Shaping a nanobody against a GmrSD C-terminal domain protein

The starting design is a nanobody (VHH) that sits against helices and neighbouring loops of its target, a bacterial GmrSD restriction endonuclease C-terminal domain-containing protein. All structures and binding effects described here are inferred by computation, not observed in experiments.

Target sequence: MEKFFNDDDWNYEIDLDEDCQSTRQELLILTSREPVKFTNPRNCVVRSGMWLDEYTGDEFKIANKMDIDHIIPRLYAHSHGGDAWPAQKKTQFSNDPINLVLTGRKETRKKNQKGPARYLPREEFICEYVALWKIIAERYNLDMHQRDKNIISKRLTTCQSNTD

Starting nanobody: QVQLQESGGGLVQAGGSLRLSCAASEHTSFISITGWFRQAPGKEREFVAAIDNSGKKRYYADSVKGRFTISRDNAKRTQYLQMSSLKPEDTAVYYCAATARKDFPGGSLYYNYWGQGTQVTVSS

Predicted structure:
Amino acid sequence: MEKFFNDDDWNYEIDLDEDCQSTRQELLILTSREPVKFTNPRNCVVRSGMWLDEYTGDEFKIANKMDIDHIIPRLYAHSHGGDAWPAQKKTQFSNDPINLVLTGRKETRKKNQKGPARYLPREEFICEYVALWKIIAERYNLDMHQRDKNIISKRLTTCQSNTD
Amino acid sequence: QVQLQESGGGLVQAGGSLRLSCAASEHTSFISITGWFRQAPGKEREFVAAIDNSGKKRYYADSVKGRFTISRDNAKRTQYLQMSSLKPEDTAVYYCAATARKDFPGGSLYYNYWGQGTQVTVSS
């Protein structure tokens, strides 16, 4: 029986290592194609940079125009074994950088909680996207809907034939 | 499930050379980049070098450019870091790592698989 989804266990908006930079800020710094500028002299909060939205190909220069998307959505994980996890594992999953992409709000709403059978990003990112679904599910020992497993397998086969 | 194993570390005098090897337990087509990071005592882990799955794109930290060369042998599922003109500042534990991401080869946060590390000590 699936347990009720508790937002507090899956929180990703906190500074887990107390270095003034949240997971979001660390990801913004890592993925900016240009040096970032901060809102203050302590370098805790990113204001601007240059980001390529990997899902859409759109470019952003202002950090607050982007949201974190979980490659495997938190509700998807909860529905496929994550409901049984200790709270610490739920928090780890929610903040694990390999599970995080910065994308615009329109695209986060479009993807919502969908698996790969019902949502895929732009063609240029599909191979990375389905590989990350496989990698993250293995890391966290998550099950997946069979239709999502089928899409992942099919797309990874195509990616292999194109790597020459 | 992918396991990475480093070898080739050791003690060498300044100016000397070493070759590190990183062997993968299995071939995976979804790995896009493999690379090396290092961590000296009391310091954060830092990027050293990376190579893409084709072998054509190679990346180096500024501190090692011209001294280190990364290469790969796909038949042996092994990548190599040839280190030359070694300095005491190169002393660190060297980690092999791999990622499915195609961008940001220096971003340790995106590497999915890590080896256990091999010690390199450069004496003056």

Residues are numbered sequentially along each chain, not by an antibody scheme. In the binder's CDR1, S29 hydrogen-bonds to target Q160, and F30 rests on target A131, K134 and I135. In CDR3, R101 and D103 form salt bridges with target E128 and R33, respectively. Binder F104, L109 and Y110 cover the surface around target L30, T31 and P97, while binder N112 and Y113 meet target I135.

1. F30M+F104P is predicted to weaken binding greatly. Methionine keeps the contacts of F30 and adds target L156, but proline gives up target T31 and R33, and binder R101 loses its salt bridge. Proline may distort CDR3 as well as removing a ring.

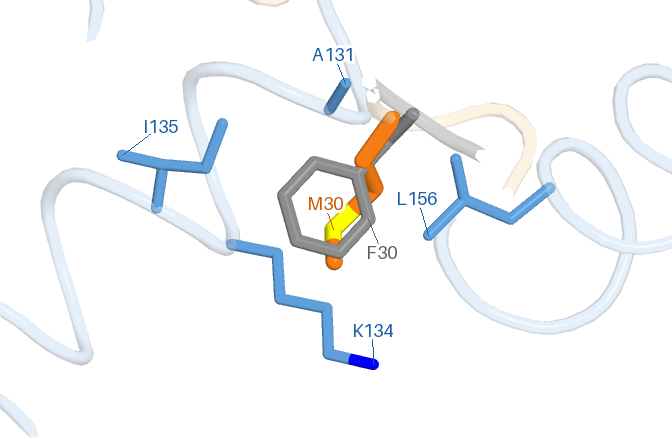
F30M is shown beside target A131, K134, I135 and L156, with the old side chain gray, the new one orange and target residues blue. Dashes in these pictures mark polar contacts in a single prediction; the text follows the consensus of the predictions, so the two can differ.

2. With F104Q+Y113M, predicted affinity falls steeply. Polar glutamine only grazes target L30, T31 and S32, where phenylalanine lay against T31 and R33. Neither M113 nor binder N112 holds on to target I135, so packing thins in two places.

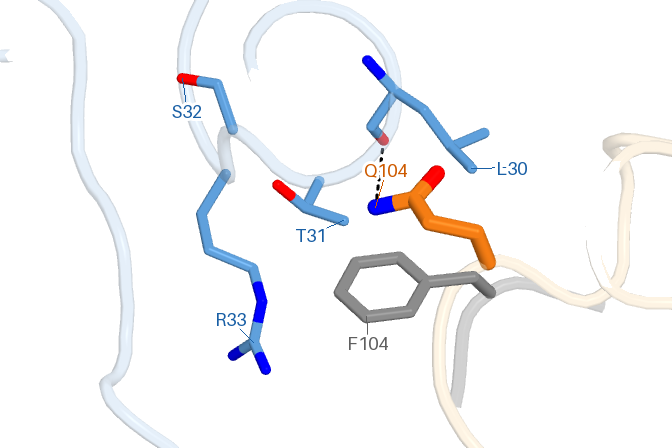
F104Q is shown with target L30, T31, S32 and R33.

3. A100F+F104L brings a large predicted loss. Binder A100 lightly brushes target E128, A131 and I135, and a phenyl ring may not fit there. The new design cannot be placed reliably, however, and replacing F104 could matter just as much.

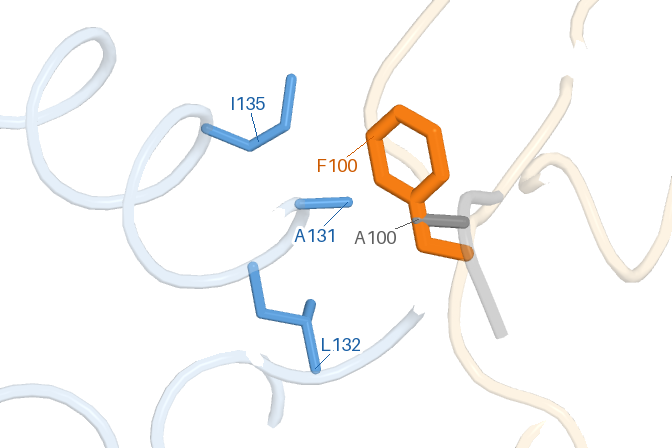
A100F is shown with target A131, L132 and I135.

4. D103E+Y110G is predicted to destabilize the complex severely, and no dependable pose emerges. Glycine removes the ring that covered target L27, L30, T31 and P97. That seems more disruptive than lengthening the acid facing target R33, although the swaps are not tested separately.

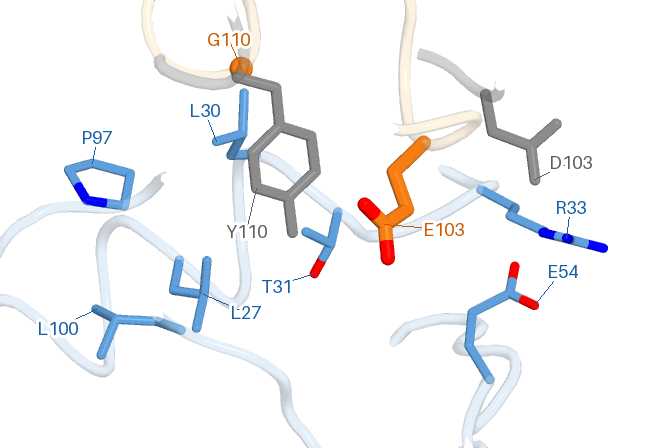
Y110G and D103E are shown with target L27, L30, T31, R33, E54, P97 and L100.

5. For F30R+Y113V, predicted affinity falls far below that of the starting design. Both original rings touch target I135, and arginine would bring a positive charge near target K134. Lost packing and repulsion are plausible causes, but the modelled placement is too uncertain to tell.

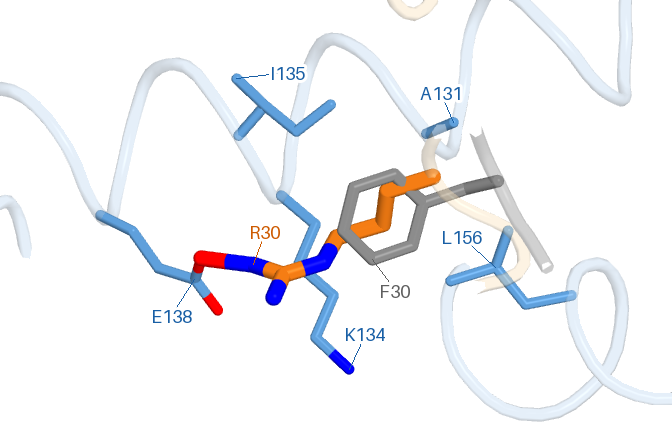
F30R is shown with target A131, K134, I135, E138 and L156.

6. F104T+G107L is predicted to weaken binding sharply. The new leucine reaches target L30, which glycine scarcely met, but threonine finds no lasting partner. Binder R101 also loses its salt bridge, and binder Y110 leaves target L27 and L30, suggesting a wider disturbance of CDR3.

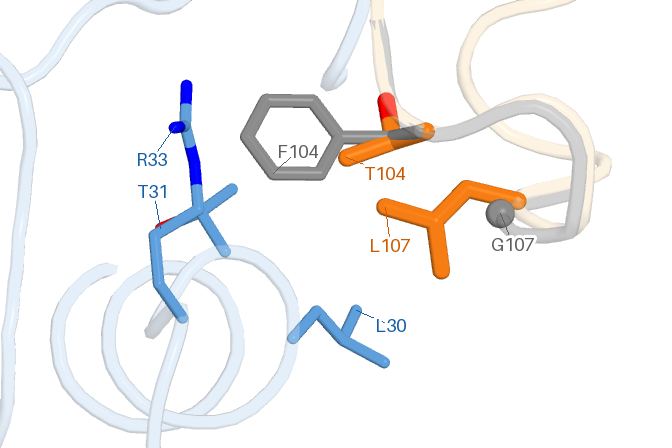
F104T and G107L are shown with target L30, T31 and R33.

7. D103Y+Y113I produces a heavy predicted loss. Tyrosine lies against target R33 but cannot replace the charge pairing of aspartate. Isoleucine fails to keep the contact of Y113 with target I135, and binder Y110 slips off target L27.

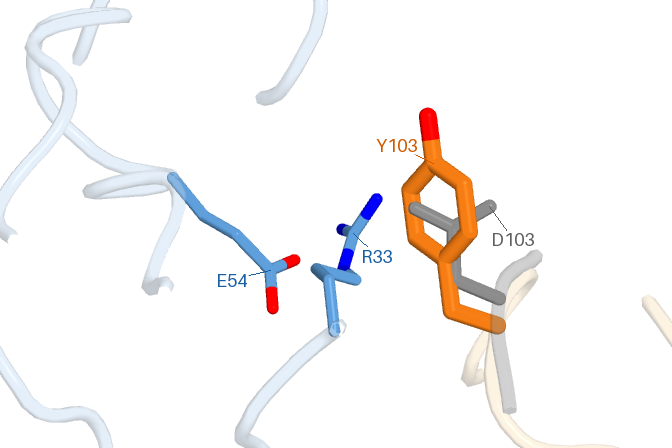
D103Y is shown with target R33 and E54.

8. F30L+R101N is predicted to destabilize the complex greatly, leaving no trustworthy pose. Short, neutral asparagine cannot form arginine's salt bridge with target E128 and probably misses target F125 and L132. Leucine at binder position 30 stays hydrophobic but lacks the ring's flat face.

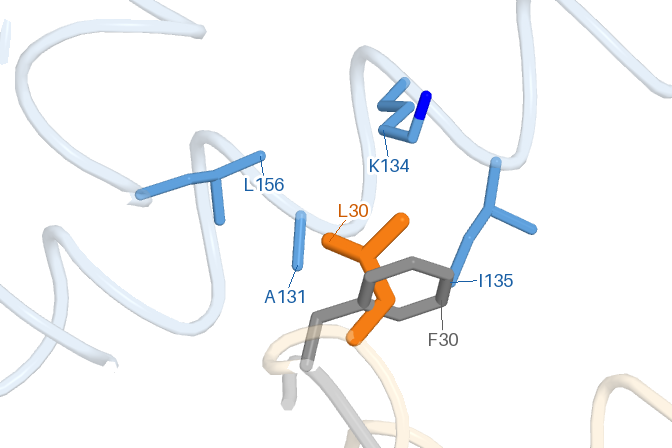
F30L, laid onto the earlier design's pose, is shown with target A131, K134, I135 and L156.

9. With D52T+Y110F, predicted affinity rises. In CDR2, D52 had no lasting contact, whereas T52 and nearby S54 now both hydrogen-bond to target D164. Removing a negative charge may let this loop approach the target's acid. F110 keeps tyrosine's contacts with target L27, L30, T31 and P97, so the hydroxyl appears dispensable on this largely nonpolar patch. Neither swap can be credited alone, and both carry forward in the best design so far.

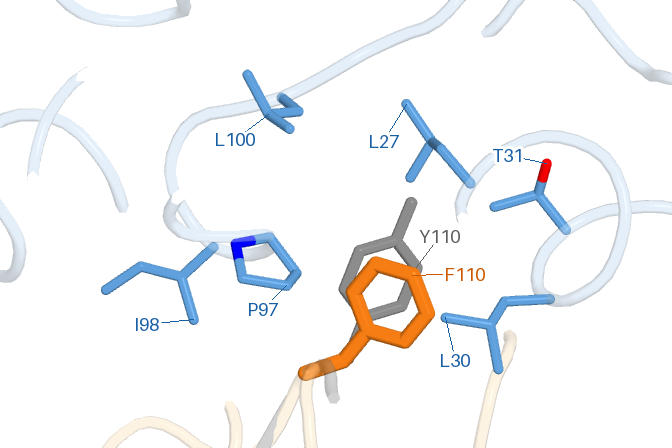
Y110F is shown with target L27, L30, T31, P97, I98 and L100.

10. Adding G107L+L109P is predicted to strengthen binding. Leucine settles against target L30, where glycine made no stable contact, and proline takes over the contact of L109 with target P97. Added hydrophobic burial and a stiffer loop may both contribute. G107L also appeared in design 6, which hints that F104T was the trouble there, although the backgrounds differ. Both swaps join the best design so far.

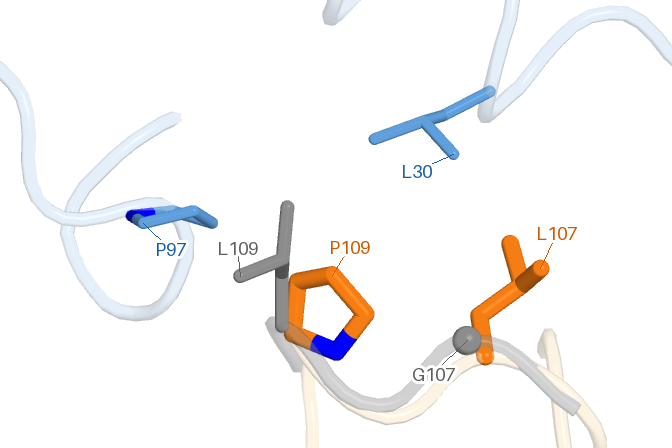
L109P and G107L are shown with target L30 and P97.

11. S54R+Y113M gives a predicted loss relative to design 10. Serine hydrogen-bonded to target D164 through both side chain and backbone, while the much longer arginine merely skims target N162 and T163. M113 again misses target I135, and a new contact between binder N112 and target I98 does not appear to compensate.

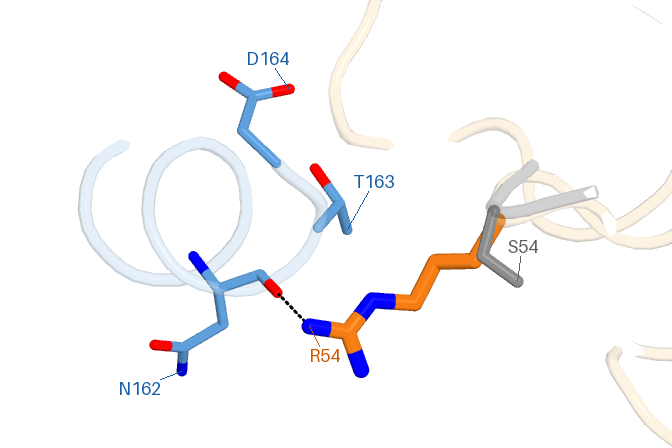
S54R is shown with target N162, T163 and D164.

12. P109D+N112S leaves predicted affinity about the same. Aspartate rests on target P97 as proline did, and serine trades asparagine's packing against target I135 for a backbone hydrogen bond to target R139. Either both positions are tolerant or the effects cancel. The swaps are not kept.

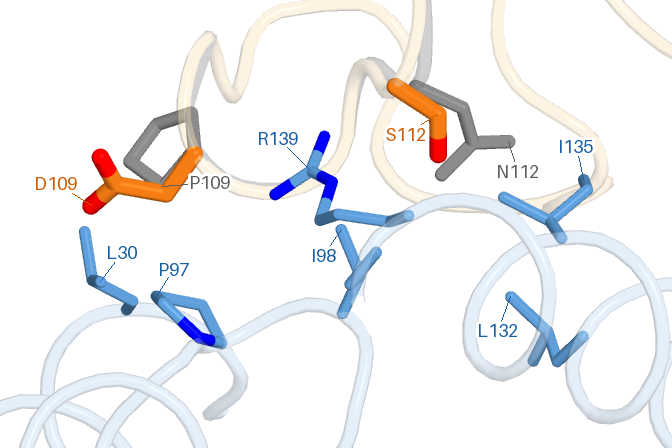
N112S and P109D are shown with target L30, P97, I98, L132, I135 and R139.

13. K102H+Y113W is predicted to weaken binding substantially. Lysine lay along target E128 and made a backbone hydrogen bond to it; histidine offers a hydrogen bond without the packing. Yet binder R101 now packs against that glutamate, and tryptophan still meets target I135, so the contacts do not explain the size of the loss.

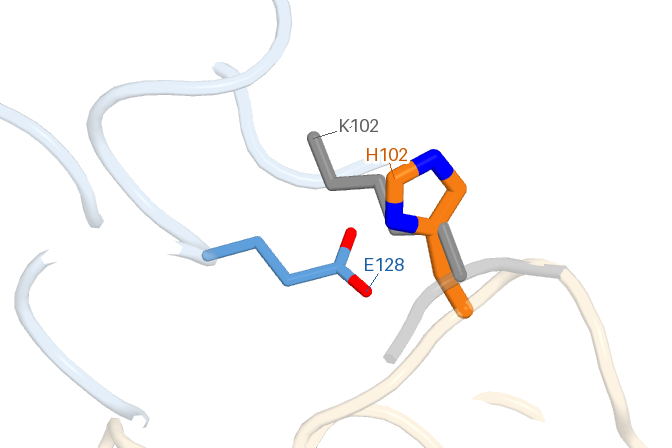
K102H is shown with target E128.

14. L107V+P109V makes essentially no difference to predicted binding. The valines preserve the contacts with target L30 and P97, respectively, suggesting that neither leucine's length nor proline's ring is essential. Design 10 remains the best design so far.

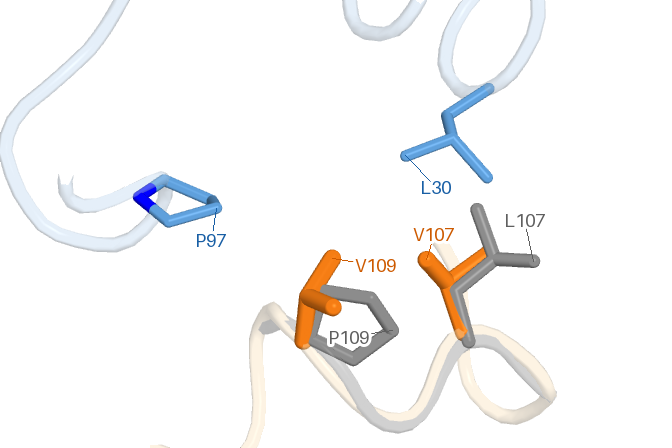
P109V and L107V are shown with target L30 and P97.

15. With K102L+Y111R, predicted affinity falls drastically. Leucine removes a positive charge beside target E128, and arginine introduces one where tyrosine brushed the hydrophobic target I98. Either could be costly, but there is no reliable pose to distinguish them.

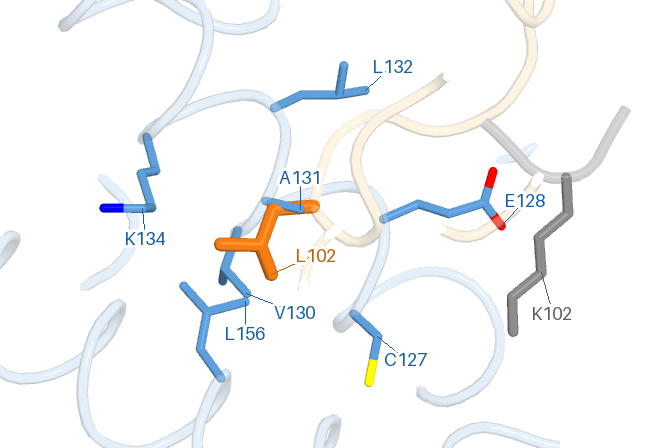
K102L, laid onto the earlier design's pose, is shown with target C127, E128, V130, A131, L132, K134 and L156.

The best design overall is design 10, which carries D52T+G107L+L109P+Y110F. It shows a large predicted gain over the start, and its interface is modelled with confidence.

Final nanobody: QVQLQESGGGLVQAGGSLRLSCAASEHTSFISITGWFRQAPGKEREFVAAITNSGKKRYYADSVKGRFTISRDNAKRTQYLQMSSLKPEDTAVYYCAATARKDFPGLSPFYNYWGQGTQVTVSS

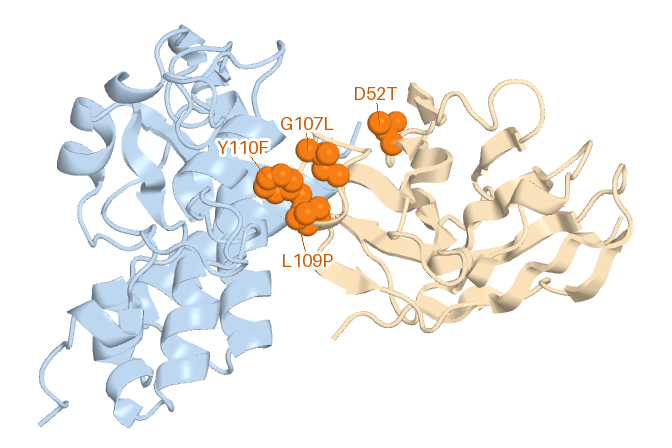
The whole final complex is shown with the target pale blue, the binder pale orange and the side chains that differ from the start as orange spheres.

Against this target, the predictions favor a binder that covers two largely nonpolar patches. On one, binder F30 and Y113 lie around target I135. On the other, binder F104, L107 and F110 spread over target L27, L30, T31 and P97. Position 107 accepts leucine or valine, and position 109 tolerates proline, valine or aspartate in the combinations tried. The favored polar pairings are binder R101 and K102 at target E128, an acid at binder 103 facing target R33, and small, neutral hydroxyl side chains at binder 52 and 54 near target D164. Of these last two, only S54 holds that contact in the final model.

The predictions argue against replacing the rings at binder 30, 104 or 113, stripping the ring from 110, removing the charges at 101 to 103, or putting a long side chain at 54. Because every swap comes paired with another, these cautions are best supported at 30, 104 and 113, where several different replacements all accompany predicted losses.